A phenylalanine set in a strand stands out among the aliphatic and polar side chains of this site on the SEP domain of the NSFL1 cofactor p47 homolog from Dictyostelium discoideum. The binder is a 126-residue nanobody, numbered sequentially and not by an antibody scheme.

Target sequence: VVEVKVTFWNQGFTIDDGPLRKYDNPENKELLDDIQRGIVPRELQKKATTPNGLSVTLINNHNQDYV

Starting nanobody: EVQLVESGGGLVQPGGSLRLSCAASGRISSSDIMAWYRQAPGKGRELVAGIRSGRITVYADSVKGRFTISRDNAKNTLYLQMNSLRPEDTAVYYCAAIRRLGSISSLFDPSSVDYWGQGTLVTVSS

Folding the sequences together gives this model.
């Protein structure tokens, strides 16, 4: 099972060690909607070889700015 | 309504393992969110881990890689496997259920919880 970490910051979110992605960017809408519904984001499914081979871990840093 | 009963707490040495269970009675569907929170002496309740549908999990940064949340929908039971336990993991652990699908990030705020268990004490001490 491939594990992906999504960290929520004040201004946006990061995927694993990647760059900050802003909440209001429409390119992120589908991913954020999937997370809100509690389903595995379709954008992240490409990281696994099967649909059930992905686990998403959410980390709450909402009170902190991304540096 | 829903009743949640935790078990599996106890005294364990640092580096040890425990598995907590939470038996749910009443109507809990596989789409409802279930979670573990903990409260150390003198502190507020904080999210440890949450799960929806078995494929979306939430962990506090302090427990990632050491704790694993899982859920057996057939038995209506929530589990927390705790490995590599540390003294700072000492707390009363509470099972929680959230019925309404809202923002999953609201799990970080315990005021969103609809049902609480009575708690089970975990003490990590040499």
């Amino acid at each position: 099972v491939v594990e992906v970490k999504v960290t929520f910051w004040n201004q946006g979110f990061t995927i694993d060690d990647g760059p900050l992605r802003k909440y209001d960017n429409p390119e992120n809408k589908e991913l954020l909607d999937d997370i809100q519904r509690g389903i595995v984001p379709r954008e992240l499914q490409k990281k696994a070889t099967t649909p059930n081979g992905l686990s998403v871990t959410l980390i709450n840093n909402h009170n902190q700015d991304y540096v | 309504e829903v009743q949640l009963v935790e078990s599996g707490g106890g005294l364990v040495q640092p580096g040890g393992s425990l598995r907590l269970s939470c038996a749910a009675s009443g109507r809990i569907s596989s789409s409802d969110i279930m979670a573990w929170y903990r409260q150390a002496p003198g502190k507020g309740r904080e999210l440890v881990a949450g799960i929806r549908s078995g494929r979306i999990t939430v962990y506090a940064d302090s427990v990632k890689g050491r704790f694993t949340i899982s859920r057996d929908n057939a038995k209506n039971t929530l589990y927390l496997q705790m490995n590599s336990l540390r003294p700072e993991d000492t707390a009363v652990y509470y099972c929680a259920a959230i019925r309404r699908l809202g923002s999953i990030s609201s799990l970080f705020d315990p005021s969103s919880v609809d049902y609480w268990g009575q708690g089970t004490l975990v003490t990590v001490s040499s």

All structures and outcomes here are computed predictions, and none has been confirmed by experiment. Each candidate is made from the best design so far, called the template. The first template is the starting nanobody, which cannot be placed reliably on the target.

L101Y, in CDR3, ranks just as poorly as the template. Trading leucine for a larger aromatic side chain leaves the placement uncertain, so there are no contacts to interpret, and Leu101 stays.

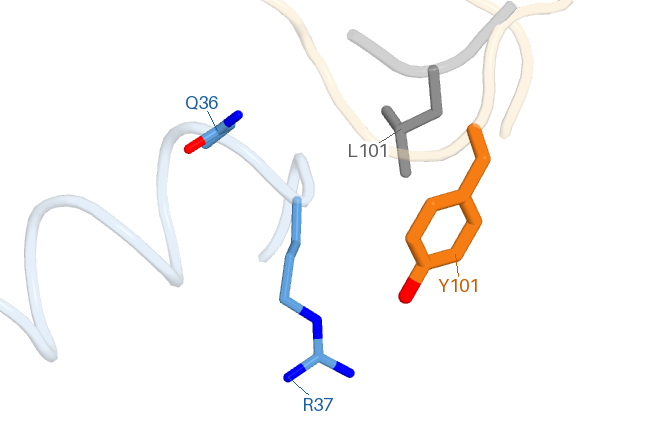
L101Y near target Gln36 and Arg37, with the old side chain in gray, the new one in orange and target residues in blue. Only one of the repeated predictions is pictured each time, with dashes for its possible hydrogen bonds; the description keeps to bonds found in a majority of the models.

R52I, in CDR2, comes out far ahead in the prediction and becomes the template. The nanobody now has a defined position, although its Ile52 only grazes target Ile35, Gln36, Gly38 and Leu58. The benefit may lie mostly in removing arginine, whose long, charged side chain would sit poorly against this largely nonpolar patch.

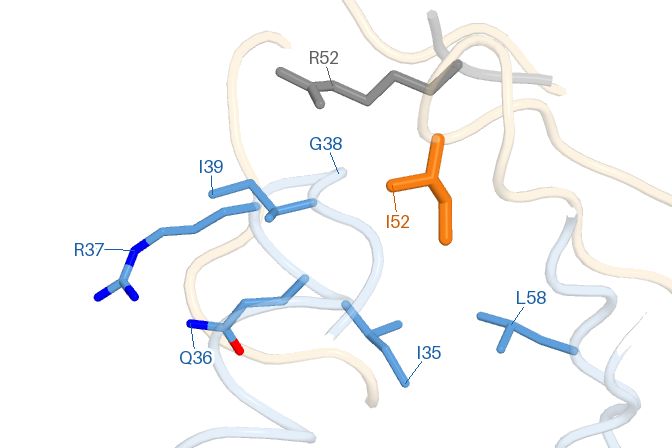
R52I beside target Ile35 through Ile39 and Leu58.

With V58A in CDR2, the ranking hardly moves. Alanine rests against target Leu58 as valine does, suggesting that the extra methyl groups are dispensable. Elsewhere, binder Asp61 gains a hydrogen bond to target Asn61, while some packing on target Val40 and Gln36 is lost. The template is unchanged.

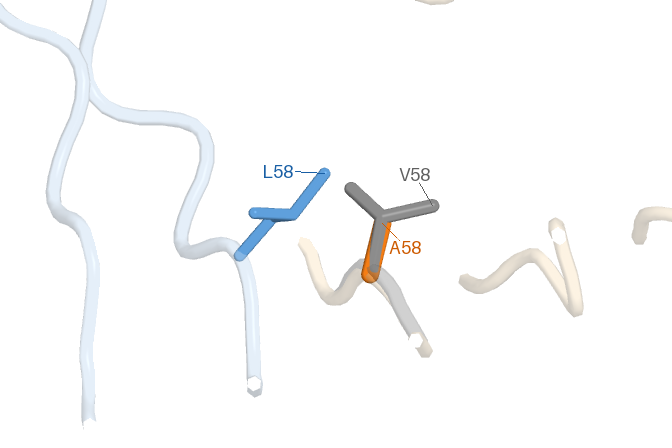
V58A next to target Leu58.

The CDR2 pair S53E+R55L ranks far worse and is dropped. In the template, binder Ser53 lies against target Gly38 and hydrogen bonds to its backbone, while binder Arg55 covers target Val40 and pairs backbones with target Val56. The candidate has no dependable placement. Glutamate may be too large for the serine's close fit, but neither mutation is tested alone here.

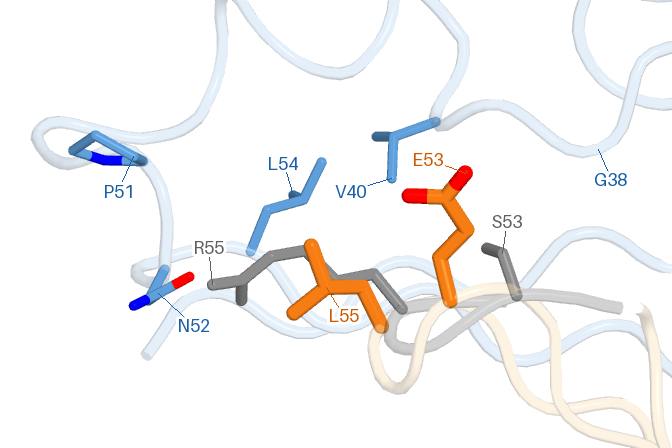
S53E+R55L with target Gly38, Val40, Pro51, Asn52 and Leu54.

R55H+T57N, also in CDR2, is expected to reduce affinity and is not kept. Binder His55 retains the contacts with target Val40 and Val56, and binder Asn57 preserves the backbone bonds to target Val56 and Leu58. However, binder Leu101 and Ile104 stop packing against target Gln36. Threonine also favors strand geometry more than asparagine does, which could contribute.

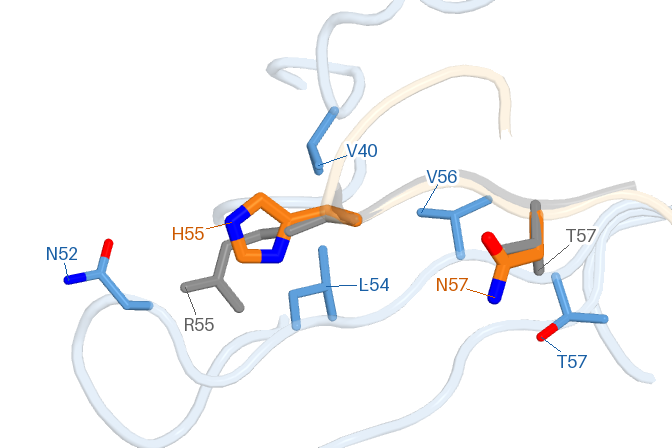
R55H+T57N near target Val40, Asn52, Leu54, Val56 and Thr57.

V58A+G102D+S106G+S112A ranks slightly higher, and all four mutations enter the template. Binder Ala58 still meets target Leu58. In CDR3, Asp102 forms a backbone hydrogen bond to target Gln36, which glycine only brushes, although neighboring Leu101 loses its packing there. Binder positions 106 and 112 make no lasting contact before or after. The new bond may help, but the small gain belongs to the group.

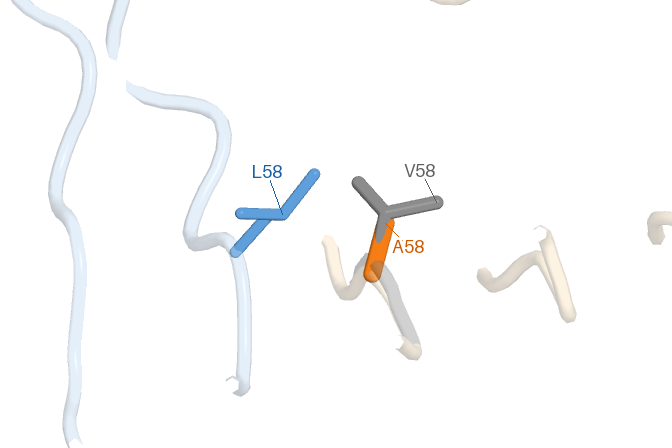
V58A and target Leu58.

S53T+R55Y+A58I+L101I is far inferior by the score, so the template stands. Binder Thr53 loses the hydrogen bond to target Gly38, and Tyr55 lacks arginine's bonds to the backbone of target Asn52 and Leu54. Binder Ile58 and Ile101 make much the same contacts as their predecessors. Farther away, binder Asp61 loses its backbone pairing with target Asn60, suggesting that bulkier CDR2 residues may disturb the seating of the whole segment.

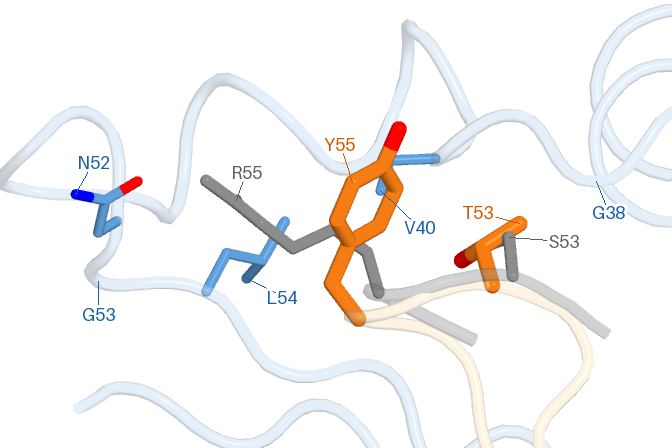
S53T+R55Y beside target Gly38, Val40 and Asn52 through Leu54.

The CDR3 combination R99S+S105P comes out about level and is not adopted. Neither original residue holds a contact, whereas Ser99 skims target Gln36 and Arg37 and Pro105 leans on target His62. The nanobody shifts, with its Ile33 and Ile52 replacing Ser53 against target Gly38. Gains and losses appear to cancel.

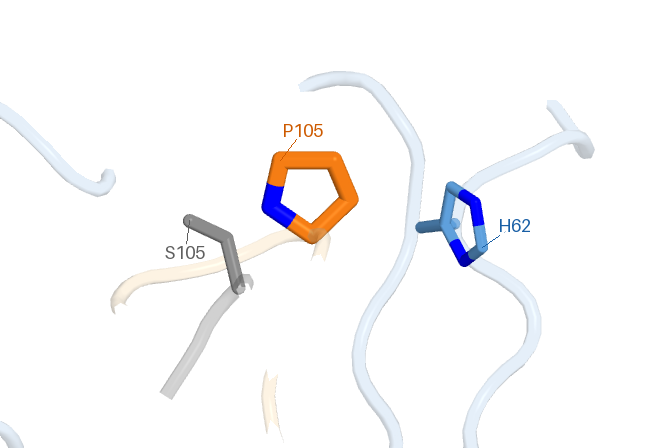
S105P next to target His62.

I52H+S53L+I56W+L101T falls far behind in the prediction and is discarded. In the template, binder Ile56 nestles among target Ile35, Gly38, Ile39, Val56 and Leu58. Tryptophan instead lies against target Arg37, Gly38 and Leu54 and bonds to the backbone of Gln36. The nanobody moves, and its residues 52, 53 and 101 lose touch with the target. The indole ring is plausibly too big for isoleucine's place, though the other mutations may share the blame.

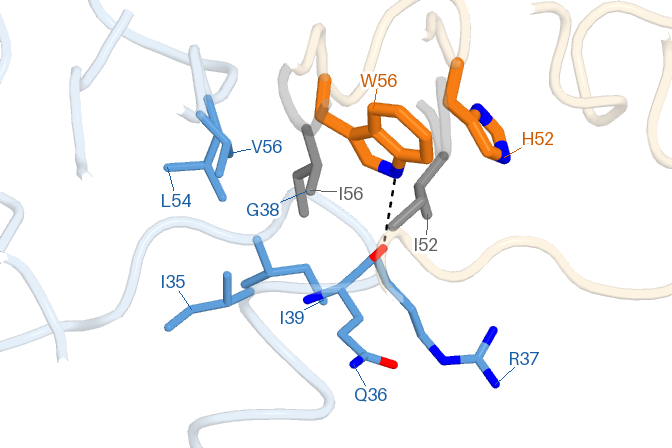
I52H+I56W with target Ile35 through Ile39, Leu54 and Val56.

R99S alone leaves predicted affinity about the same. Neither arginine nor serine at this CDR3 position engages the target consistently, and packing changes only modestly elsewhere. The charge seems unimportant to the interface, and the template keeps Arg99.

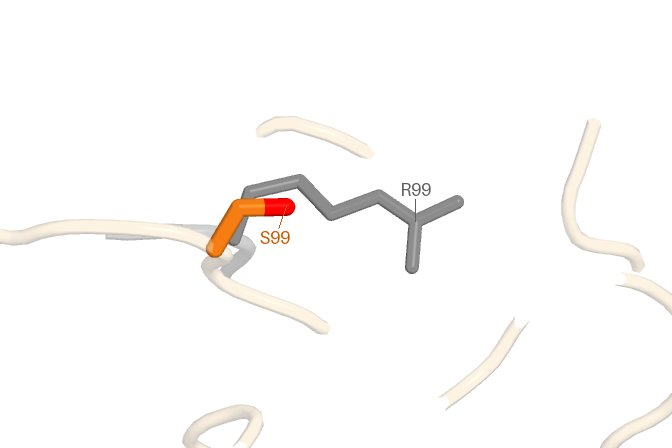
R99S, with no target residue close enough to be drawn.

R55W+T57M+D102N+S103H ranks far lower and is set aside. In the template, binder Arg55 and Thr57 bond to the target strand carrying Val56 and Leu58, while binder Asp102 and Ser103 sit at target Gln36. The candidate cannot be positioned with confidence. Larger side chains might disrupt the strand pairing, but simultaneous changes in CDR2 and CDR3 leave the cause open.

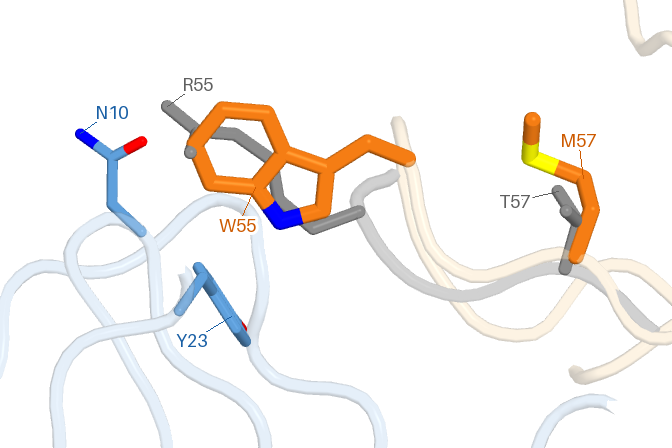
R55W+T57M near target Asn10 and Tyr23, with the old binder superimposed on the new pose.

G54P+P110A is expected to enhance affinity and becomes the template. Neither position, in CDR2 and CDR3 respectively, has a persistent target contact before or after, so contacts do not explain the gain. Replacing flexible glycine with proline could hold CDR2 in a useful shape, or removing a proline could let CDR3 relax.

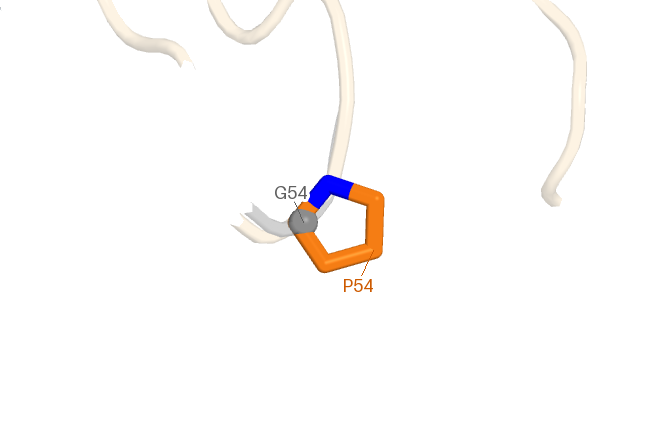
G54P, with no target residue near enough to appear.

For I56F+F108N, the ranking is far worse, and the template is retained. Binder Ile56 normally fills the patch formed by target Ile35, Gly38, Ile39, Val40, Val56 and Leu58, while Phe108 in CDR3 presses against target Phe8 and Asn60. After the mutations, no reliable arrangement emerges. Crowding at the first position, loss of an aromatic contact at the second, or both could be responsible.

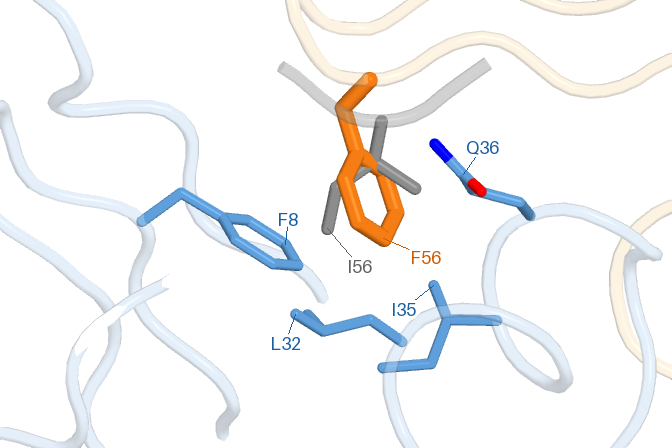
I56F with target Phe8, Leu32, Ile35 and Gln36, the old binder overlaid on the new pose.

I33P+L101P comes out far behind in the prediction and is not carried forward. Binder position 33, in CDR1, has no stable contact either way, while Pro101 swaps leucine's packing on target Gln36 for a backbone hydrogen bond. Binder Tyr59 loses its backbone bonds to target Leu58 and Asn60, and binder Lys64 approaches the like-charged target Lys5. One or both prolines may distort the nanobody enough to loosen the distant strand pairing.

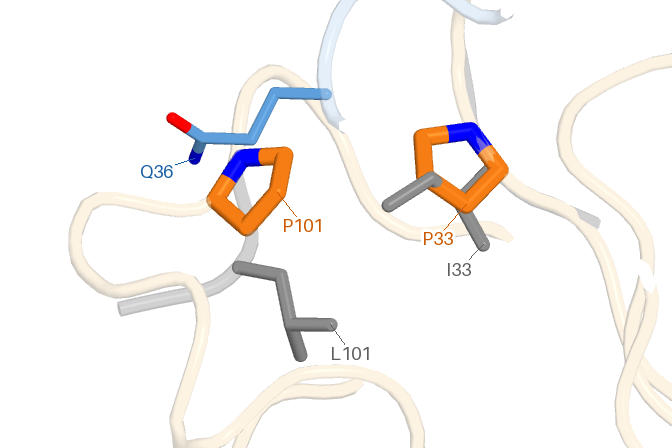
I33P+L101P and target Gln36, with the old binder laid over the new pose.

R55L by itself ranks about even with the template, which keeps Arg55. Leucine preserves the packing on target Val40 and the backbone bond with target Val56, and also touches target Ser55. A positive charge therefore seems unnecessary here. This casts suspicion on S53E in the earlier S53E+R55L candidate, although that was built on a different template.

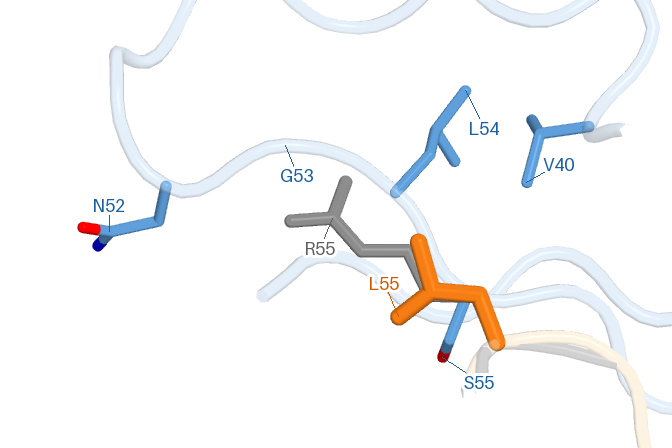
R55L beside target Val40 and Asn52 through Ser55.

S105P alone is inferior by the score, so Ser105 stays. Proline reaches target Tyr23 and His62, where serine has no regular contact. Meanwhile, binder Ile104 loses its packing on target Ile35 and Gln36, and binder Arg55 leaves target Val40. The new contacts may displace more useful ones. Since R99S+S105P is neutral on an earlier template, the cost seems to depend on context.

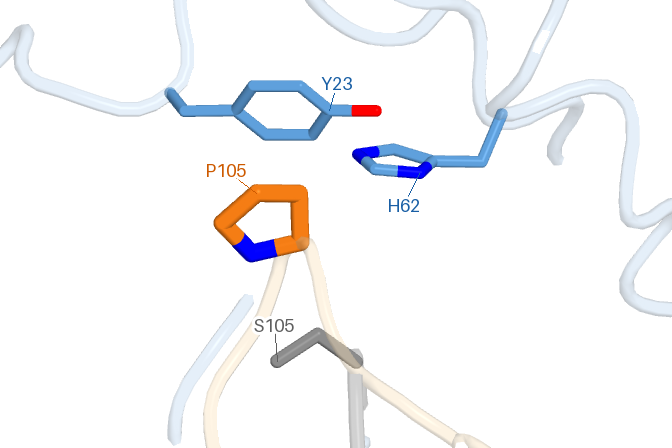
S105P with target Tyr23 and His62.

S103H, in CDR3, makes little difference to the ranking and is not taken up. Histidine forms a backbone hydrogen bond to target Gln36, which serine only grazes, and binder Leu101 and Ile104 gain similar bonds. Binder Ile56, however, loses contact with target Leu58. Additional hydrogen bonds evidently need not improve predicted affinity.

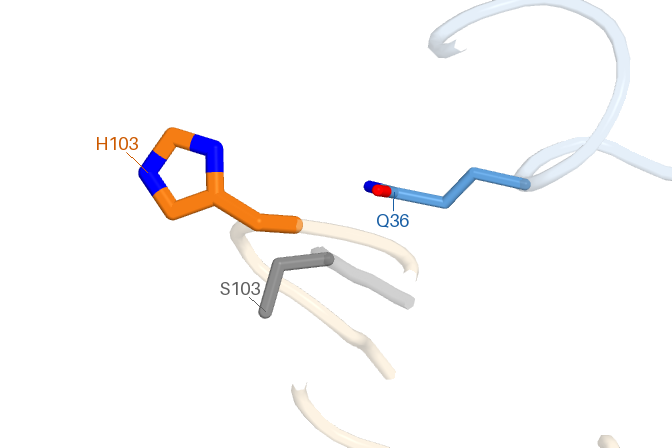
S103H next to target Gln36.

The best design overall carries R52I+G54P+V58A+G102D+S106G+P110A+S112A. It ranks far better than the start, and its interface is predicted with confidence.

Final nanobody: EVQLVESGGGLVQPGGSLRLSCAASGRISSSDIMAWYRQAPGKGRELVAGIISPRITAYADSVKGRFTISRDNAKNTLYLQMNSLRPEDTAVYYCAAIRRLDSISGLFDASAVDYWGQGTLVTVSS

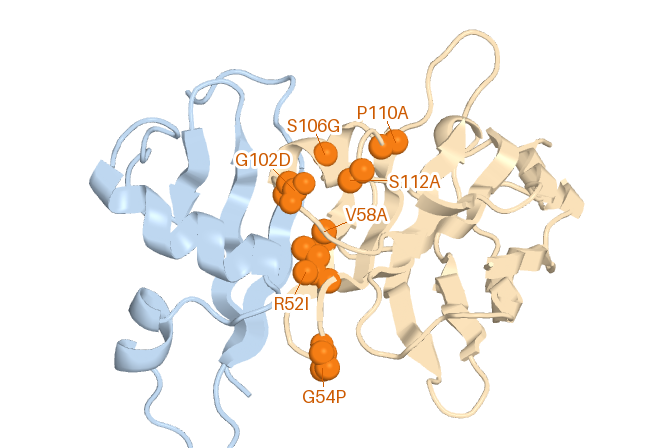
The whole final complex, with the target in pale blue, the binder in pale orange and side chains that differ from the start as orange spheres.

The predictions favor a binder that pairs with the target's strand. Binder Arg55, Thr57, Tyr59 and Asp61 make backbone bonds along target Val56, Leu58 and Asn60, and framework Lys64 adds a salt bridge to target Glu3. Some side chains along this stretch can vary: arginine or leucine serves at binder position 55, and valine or alanine at 58.

Beside the strand, the favored binder has isoleucine in place of arginine at 52, a small hydrogen-bonding serine at 53 against target Gly38, and a branched aliphatic residue at 56 in the nonpolar patch. Its CDR3 covers target Phe8 with hydrophobic Ile104 and Phe108 and meets target Gln36 with Leu101 and Asp102. Binder Pro54 and Ala110 help as a pair without steady contact.

The predictions argue against arginine at binder position 52 and, in the final setting, proline at 105. They also disfavor larger residues at 53, aromatic rings at 56 and prolines at 33 and 101, although that evidence comes only from combined mutations.